Substitutions in an antibody Fv against KdpE

The target was KdpE, the two-component KDP operon response regulator from Bacillota.

Target sequence: MKFNDLVIDLSQRSVILGGERVKLTPTEYDLLKILATNADKVITQRQLLQQVWGGHHSESESHYLRVYNSHLRKKLEEDPTRPKLIVTESGIGYRFVTPE

Starting Fv, numbered sequentially along each chain: VH: EVQLVESGGGLVKPGGSLRLSCAASGYTSDRDDIHWVRQAPGKGLEWIGYILLKSLSTHYNEKFKTRFTISVDKAKNSAYLQMNSLRAEDTAVYYCTRINMEYLRFTYWGQGTLVTVSS VL: DIQMTQSPSSLSASVGDRVTITCRASEDVEGVLAWYQQKPGKVPKLLIYDADDLQTGVPSRFSGTGSGTDYTLTISSLQPEDVATYFCQQLYHLPLTFGQGTKLEIK

In silico complex, binder last:
Amino acid sequence: MKFNDLVIDLSQRSVILGGERVKLTPTEYDLLKILATNADKVITQRQLLQQVWGGHHSESESHYLRVYNSHLRKKLEEDPTRPKLIVTESGIGYRFVTPE
Amino acid sequence: EVQLVESGGGLVKPGGSLRLSCAASGYTSDRDDIHWVRQAPGKGLEWIGYILLKSLSTHYNEKFKTRFTISVDKAKNSAYLQMNSLRAEDTAVYYCTRINMEYLRFTYWGQGTLVTVSS
Amino acid sequence: DIQMTQSPSSLSASVGDRVTITCRASEDVEGVLAWYQQKPGKVPKLLIYDADDLQTGVPSRFSGTGSGTDYTLTISSLQPEDVATYFCQQLYHLPLTFGQGTKLEIK
């Protein structure tokens, strides 16, 4: 999968940004894969929790989505304070935005 | 810039109830959470819980879950902390604060309101 | 609950000294850690977020480092206005928890 200078290799579970390998934890990679595979679609918090952690989710688990998206933004966004790639749909979920 | 002003503190007897208010002014975003944090005199900080402004979902520190309730009134740009069955150990300065949902940190703090629980 | 333990609980230092304050978490908090300054009679002020990122408007003499369970706040050259109590906070696990504080005074 390619999005400008971001390359996600699903077979090797690797991520390259601007030609440099980005080290992600397994959970960070799984979250990115789900978001990027559903690019430009809002994925709900419930769907993300189920697909990444499986089973039931709680309010405490919803907080982990904030943590891992924050980590992804710090690693992948040009400005994590103004995310353009991984955007929050407040109270609903998250969306991966394809770059122009 | 966001400013937060807490009010509603005062003296209350054990077993009593009190509702604190947190009024926000300046630009605010429904992308933020409102958190309540308290500090007993001369002590450290203790997190109470939060409410998401968009969905109104809440989460509480289990210590307070049965006695404290967080709510918002978006029309008044205000959050509330309802405290029931108050105990002497609840004596503290109560702060409201906002966390930006893109970042995990408490950037905006109110000035606090003192609650004293005493016979 | 994640316990946050700060050390020292208090210290005195001279203007110009390098000051370090440590914060240890009972579990890995993956760098989701903030530092706050609280001057007497005042509200907490954010200094550092994400363990090592400096909040806008905070003097560059403040810095943070650490990972896993061990984190450090450093003041490279202590100034008189830095007299305060300093708190760390983890925001990785709910409930969010703070360190007990470190009181910093000038000799």
């Amino acid at each position: 999968m390619k999005f400008n200078d971001l390359v996600i290799d699903l077979s090797q579970r690797s991520v390259i940004l601007g030609g440099e390998r980005v080290k992600l934890t397994p959970t960070e990679y799984d979250l990115l894969k789900i978001l990027a595979t559903n690019a430009d679609k809002v994925i709900t918090q419930r769907q993300l929790l189920q697909q990444v952690w499986g089973g039931h989710h709680s309010e405490s688990e919803s907080h982990y989505l904030r943590v891992y998206n924050s980590h992804l933004r710090k690693k992948l966004e040009e400005d994590p304070t103004r995310p353009k790639l991984i955007v929050t749909e407040s109270g609903i979920g998250y969306r991966f935005v394809t770059p122009e | 810039e966001v400013q937060l002003v807490e009010s509603g503190g005062g003296l209350v007897k054990p077993g009593g109830s009190l509702r604190l208010s947190c009024a926000a002014s300046g630009y605010t975003s429904d992308r933020d959470d409102i958190h309540w944090v308290r500090q007993a005199p001369g002590k450290g900080l203790e997190w109470i819980g939060y409410i998401l402004l968009k969905s109104l979902s809440t989460h509480y520190n289990e210590k307070f879950k049965t006695r404290f309730t967080i709510s918002v009134d978006k029309a008044k740009n205000s959050a509330y902390l309802q405290m029931n069955s108050l105990r002497a150990e609840d004596t503290a300065v109560y702060y409201c604060t906002r966390i930006n949902m893109e970042y995990l940190r408490f950037t905006y703090w109110g000035q606090g309101t003192l609650v004293t629980v005493s016979s | 609950d994640i316990q946050m333990t700060q050390s020292p609980s208090s210290l005195s230092a001279s203007v110009g000294d390098r000051v370090t304050i440590t914060c240890r978490a009972s579990e890995d908090v993956e760098g989701v850690l903030a530092w706050y300054q609280q001057k007497p009679g005042k509200v907490p002020k954010l200094l550092i977020y994400d363990a090592d990122d400096l909040q806008t408007g905070v003097p560059s003499r403040f810095s943070g480092t650490g990972s896993g369970t061990d984190y450090t706040l450093t003041i490279s050259s202590l100034q008189p206005e830095d007299v305060a109590t300093y708190f760390c906070q983890q925001l990785y696990h709910l409930p969010l928890t703070f360190g007990q504080g470190t009181k910093l005074e000038i000799k």

All structures and outcomes here were predicted by computation, not measured.

The first candidate carried light-chain D53N, in CDR-L2, where the aspartate formed a salt bridge with target K74. The modelled interaction got weaker, so the starting Fv remained the baseline. No reliable pose emerged, but asparagine is a neutral residue of similar size, which suggested that the negative charge mattered.

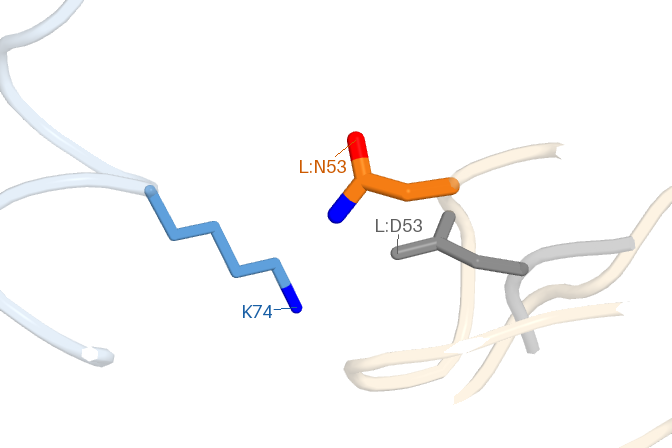
Light-chain D53N is shown with target K74, with the old side chain gray, the new one orange and the target blue. Only one of the repeated predictions is pictured each time, with dashes for its possible hydrogen bonds; the text goes by what most predictions agree on, which may be fewer bonds.

Heavy-chain K54Y/L104T came next, with light-chain V32N/D50I. In that order, the old residues met target S90 and G91, R66 and V67, H71, and, faintly, K74. This combination weakened the modelled interaction and was dropped. The complex was too uncertain to interpret, though losing two nonpolar contacts and a charge near target K74 may have contributed.

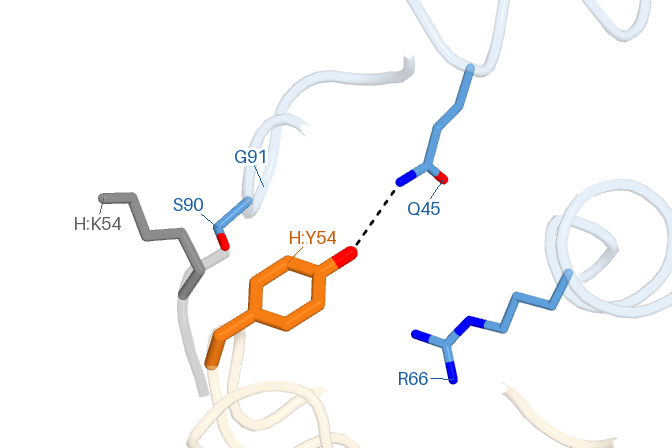
Heavy-chain K54Y is shown with target Q45, R66, S90 and G91.

Heavy-chain Y103L replaced a CDR-H3 tyrosine that lay against target T81 and hydrogen-bonded to its backbone. The modelled interaction grew stronger, and this candidate became the baseline. Leucine only grazed target T81 and had no hydroxyl to offer, so the contacts did not explain the gain.

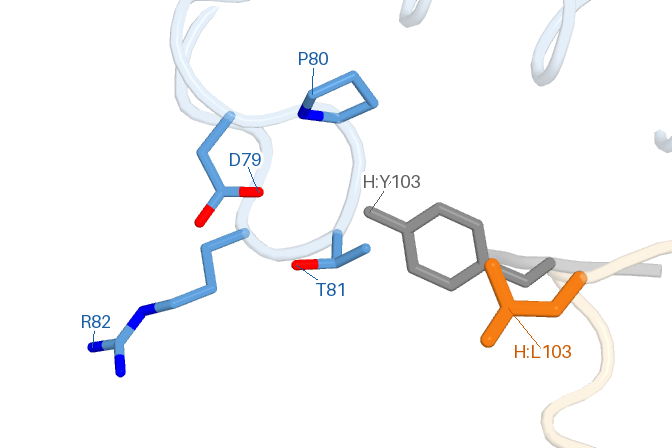
Heavy-chain Y103L appears beside target D79, P80, T81 and R82.

In CDR-H1, heavy-chain R31H exchanged an arginine that just reached target S90. The modelled interaction stayed about the same, and the baseline kept arginine. Histidine brushed target T88 instead, so probably neither side chain contributed much.

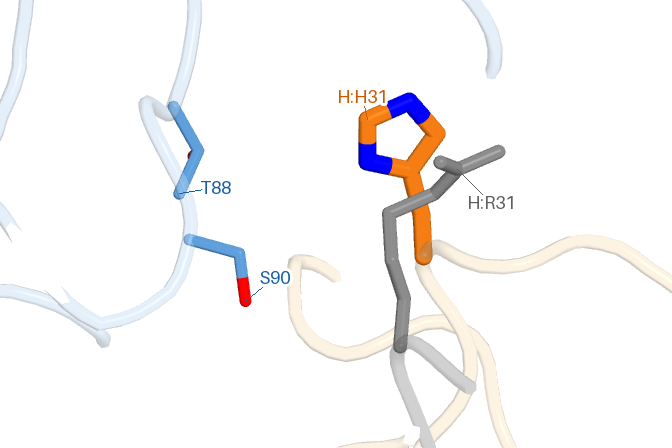
Target T88 and S90 are drawn with heavy-chain R31H.

Another candidate joined heavy-chain D33E/S57T to light-chain Y92S/L96Y. Heavy-chain D33 formed a salt bridge with target R66, while heavy-chain S57 had no regular partner. Light-chain Y92 rested on target Y64, V67 and Y68, hydrogen-bonding to the last, and light-chain L96 skimmed target H63. The modelled interaction became much weaker, and the baseline stood. There was no trustworthy pose; losing the tyrosine's broad surface was one plausible cause.

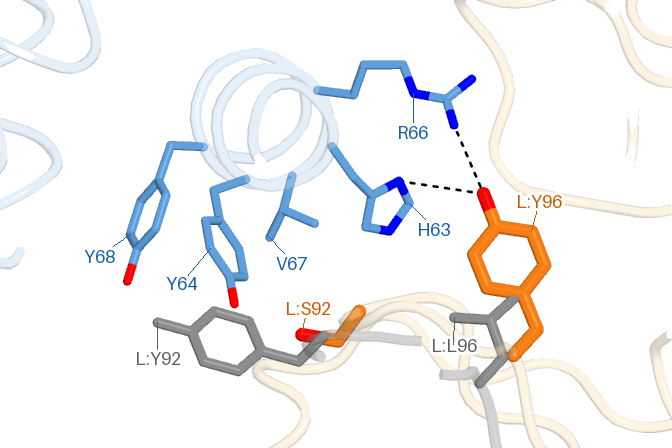
Light-chain Y92S/L96Y is shown with target H63, Y64, R66, V67 and Y68.

Heavy-chain Y50Q/L103P was paired with light-chain E30N/L94I. The heavy-chain residues lightly touched target R66 and T81, respectively. Light-chain E30 grazed target T25, Y68 and H71, and light-chain L94 sat against target S60 and H63. A far weaker modelled interaction ruled this candidate out. Proline might have distorted CDR-H3, but four substitutions and no dependable structure left the cause open.

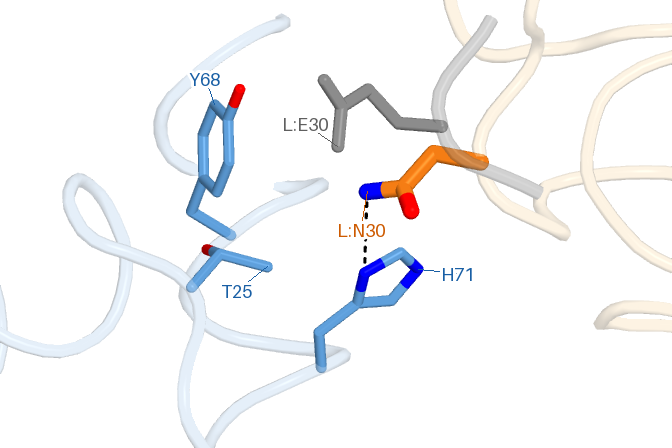
Light-chain E30N appears with target T25, Y68 and H71.

Heavy-chain R31E/K54Y/H59Y altered CDR-H1 and CDR-H2. The arginine brushed target S90, the lysine lay against it, and the histidine just reached target S60. The modelled interaction strengthened, and all three substitutions entered the baseline. Heavy-chain E31 now rested on target S90, while heavy-chain Y54 hydrogen-bonded to target Q45 and covered G91. Heavy-chain Y59 remained marginal, and other heavy-chain residues gained contacts with target H63 and R66. A flat ring may suit the exposed backbone of a glycine, but heavy-chain K54Y was never tested alone and had also appeared in a losing combination.

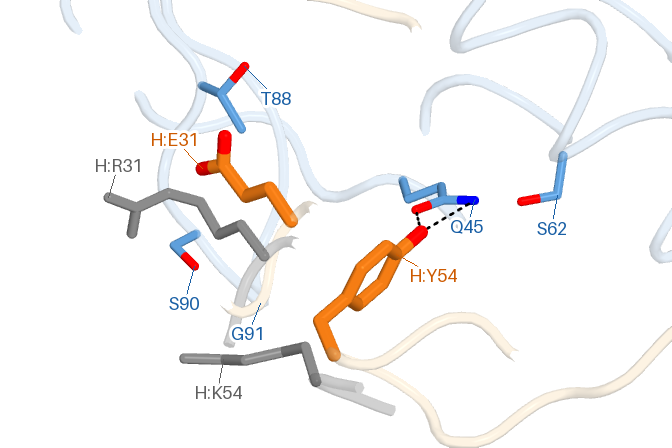
Heavy-chain R31E/K54Y is shown with target Q45, T88, S90 and G91, with the old binder laid onto the new pose.

Heavy-chain E31N/M101N/L104F was then tried with light-chain Y92F. The glutamate lay on target S90, the methionine grazed target V67 and S70, and the leucine skimmed target S70. The tyrosine contacted target Y64 and V67 and hydrogen-bonded to Y68. The result was a stronger modelled interaction and a new baseline.

Heavy-chain N31 hydrogen-bonded to target S90, heavy-chain N101 leaned on target R66, and heavy-chain F104 spread across target H63, R66, V67 and S70. Light-chain F92 covered target Y64, V67 and Y68 and bonded through its backbone to H63. Broader aromatic packing along this helical surface may have outweighed the loss of the salt bridge from heavy-chain D33 to target R66, though no substitution was isolated.

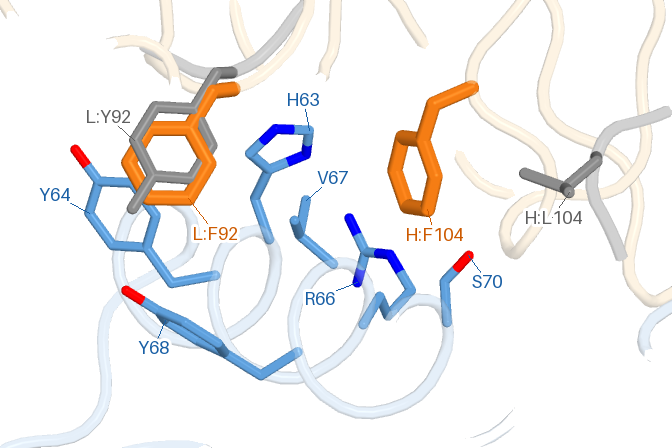
Light-chain Y92F and heavy-chain L104F appear with target H63, Y64, R66, V67, Y68 and S70.

The next candidate combined heavy-chain N101Q with light-chain E30D/D52N. The asparagine lay against target R66, the glutamate touched and hydrogen-bonded to target Y68, and the aspartate grazed target K74. The modelled interaction weakened sharply, and the set was discarded. Heavy-chain Q101 and light-chain N52 kept their predecessors' contacts, but light-chain D30 lost target Y68 and sat near target E28. Trading a hydrogen bond for repulsion between acids was a likely contributor.

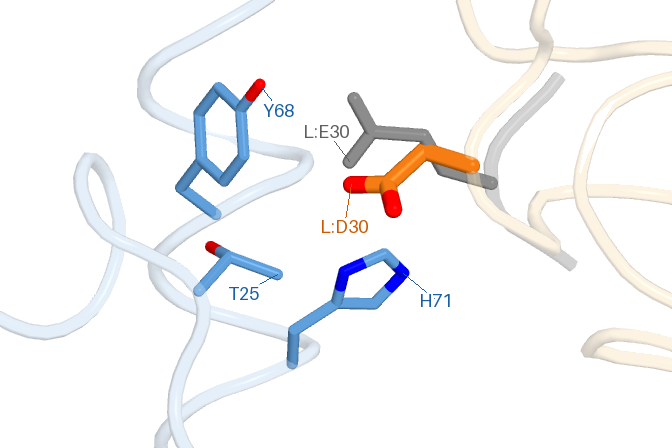
Light-chain E30D is drawn with target T25, Y68 and H71.

Light-chain F92S changed only the CDR-L3 residue that covered target Y64, V67 and Y68 and made a backbone hydrogen bond to H63. The modelled interaction got much weaker, so phenylalanine stayed. Serine hydrogen-bonded to target Y68 but gave up the packing and the backbone bond. This patch apparently needed a large hydrophobic face more than a hydroxyl.

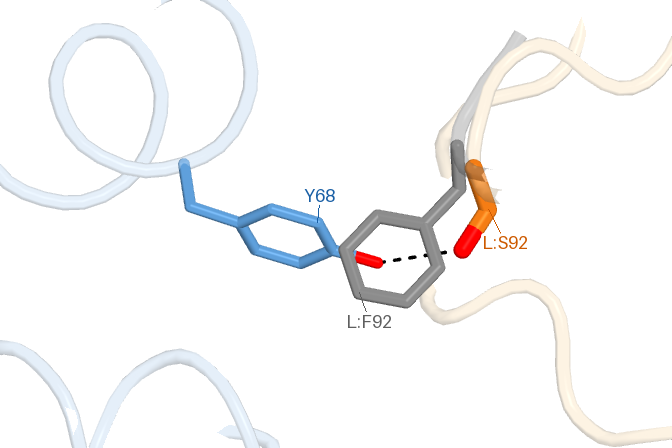
Light-chain F92S is shown with target Y68, with the old binder superimposed on the new pose.

Heavy-chain Y50D replaced a CDR-H2 tyrosine that rested on target E59 and hydrogen-bonded to both E59 and R66. The modelled interaction was essentially unchanged, and the baseline was retained. Aspartate made no consistent target contact, suggesting that the tyrosine's bonds added little net benefit, as can happen when water competes for polar groups.

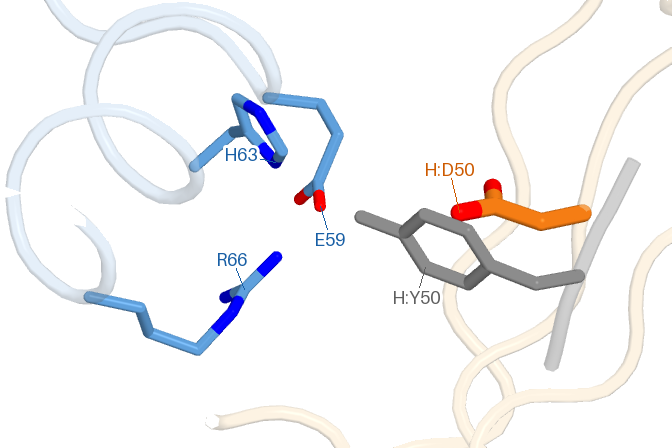
Target E59, H63 and R66 are drawn with heavy-chain Y50D.

Heavy-chain S57T/Y59H/N101M/E102D followed. The serine brushed target E59, the tyrosine rested on it, and the asparagine met target R66. The glutamate formed a salt bridge with target R73 and both touched and hydrogen-bonded to T88. The modelled interaction came out weaker, and nothing was kept. Heavy-chain H59 and M101 preserved the earlier contacts, while the threonine had none. Heavy-chain D102 held target R73 but lost T88, perhaps because aspartate was too short to reach both.

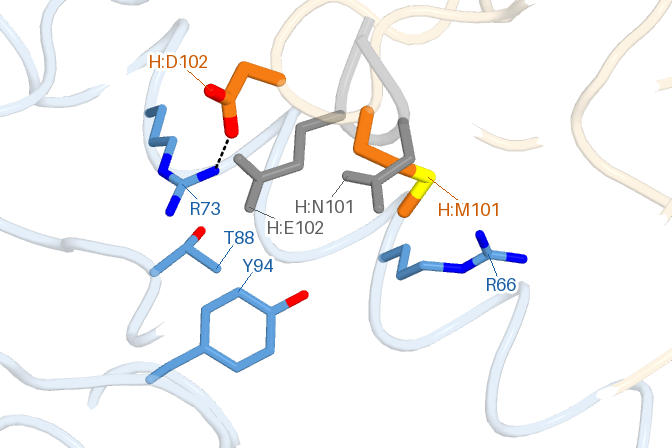
Heavy-chain N101M/E102D appears with target R66, R73, T88 and Y94.

Heavy-chain N101G/F104L/R105I was combined with light-chain E30D. The asparagine contacted target R66, the phenylalanine spanned target H63, R66, V67 and S70, the arginine had no stable partner, and the glutamate bonded to target Y68. The modelled interaction was far weaker, leaving the baseline in place. Glycine scarcely reached target R66, leucine kept only target R66 and V67, and aspartate again approached target E28. Reduced packing and charge repulsion could both have played a part.

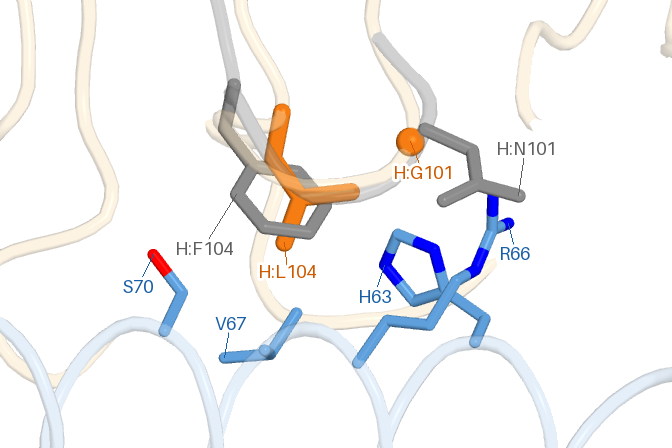
Heavy-chain N101G/F104L is shown with target H63, R66, V67 and S70.

Heavy-chain N100L changed a CDR-H3 residue with no lasting target contact. The modelled interaction got stronger, and leucine joined the baseline. It made no steady contact either, but packing appeared between heavy-chain E102 and target Y94, heavy-chain L103 and target T81, and light-chain D50 and target K74. Heavy-chain N101 and light-chain H93 lost packing against target R66 and Y64, respectively. The benefit was probably indirect, perhaps through a shift in the loop's shape.

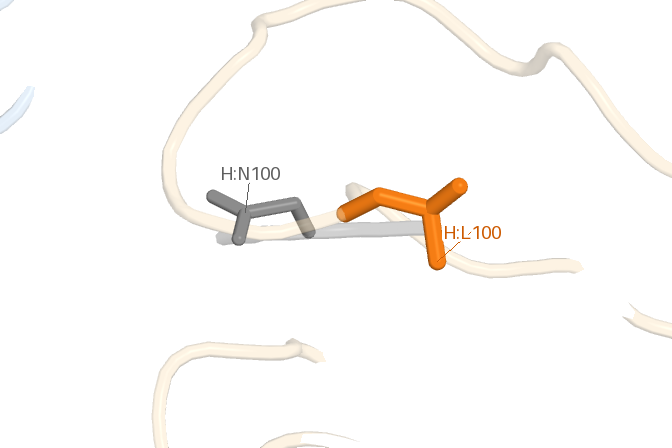
Heavy-chain N100L is shown with no target residue near enough to draw.

Heavy-chain F104V put a small branched side chain in place of the ring spanning target H63, R66, V67 and S70. This made the modelled interaction weaker, and phenylalanine was retained. Valine reached only target V67, supporting the idea that this site rewarded breadth as well as hydrophobicity.

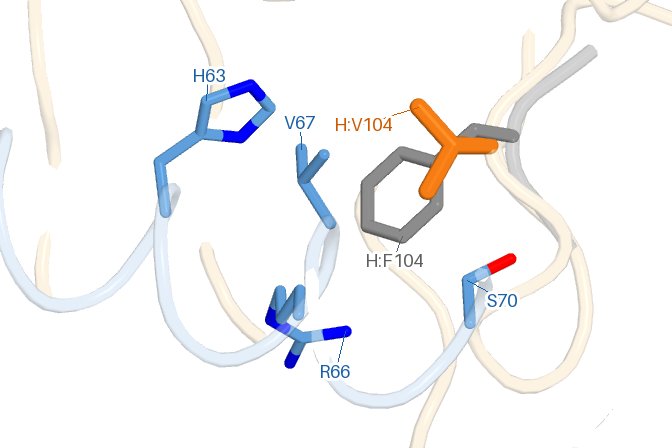
Heavy-chain F104V appears beside target H63, R66, V67 and S70.

Heavy-chain Y54K/L103Y/F104L and light-chain F92Y restored four starting residues. In the baseline, the tyrosine met target Q45 and G91, the leucine met target T81, and the two phenylalanines covered the target's helical surface from H63 to S70. The modelled interaction became much weaker, and the reversions were rejected. Heavy-chain K54 contacted only target S90, and heavy-chain L104 missed target H63. Those losses may have outweighed heavy-chain Y103 reaching target P80 and light-chain Y92 bonding to target Y68, but the effects could not be separated.

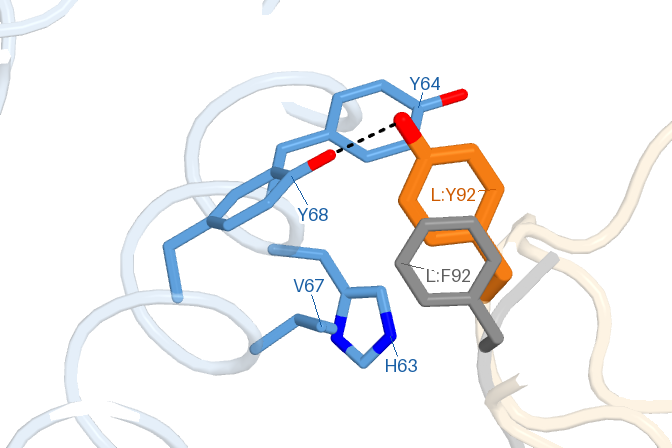
Light-chain F92Y is drawn with target H63, Y64, V67 and Y68.

The best design carried heavy-chain R31N/K54Y/H59Y/N100L/M101N/Y103L/L104F and light-chain Y92F. Its modelled interaction was much stronger than that of the starting Fv, and its interface was predicted with confidence.

Final sequence: VH: EVQLVESGGGLVKPGGSLRLSCAASGYTSDNDDIHWVRQAPGKGLEWIGYILLYSLSTYYNEKFKTRFTISVDKAKNSAYLQMNSLRAEDTAVYYCTRILNELFRFTYWGQGTLVTVSS VL: DIQMTQSPSSLSASVGDRVTITCRASEDVEGVLAWYQQKPGKVPKLLIYDADDLQTGVPSRFSGTGSGTDYTLTISSLQPEDVATYFCQQLFHLPLTFGQGTKLEIK

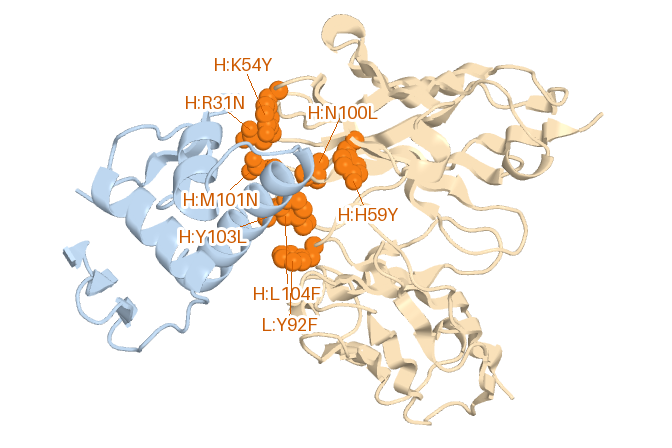
The final complex is shown with the target pale blue, the binder pale orange and side chains that differ from the start as orange spheres.

The predictions favored aromatic rings at heavy-chain 104 and light-chain 92, covering the target's helical surface from H63 to S70. They also favored an acid at light-chain 53 for target K74, which light-chain D50 engaged too. Less directly, they supported glutamate at heavy-chain 102, long enough to reach target R73, T88 and Y94. Leucine was preferred at heavy-chain 100 and 103, although its direct contacts did not explain why. Heavy-chain Y54 against target Q45 and G91, and heavy-chain N31 against target S90, were supported only in combinations.

The predictions argued against shrinking either central ring or neutralizing light-chain D53. More tentatively, they disfavored aspartate at light-chain 30, near target E28, and at heavy-chain 102. Broad packing and well-placed charges appeared to matter more than keeping every hydrogen bond.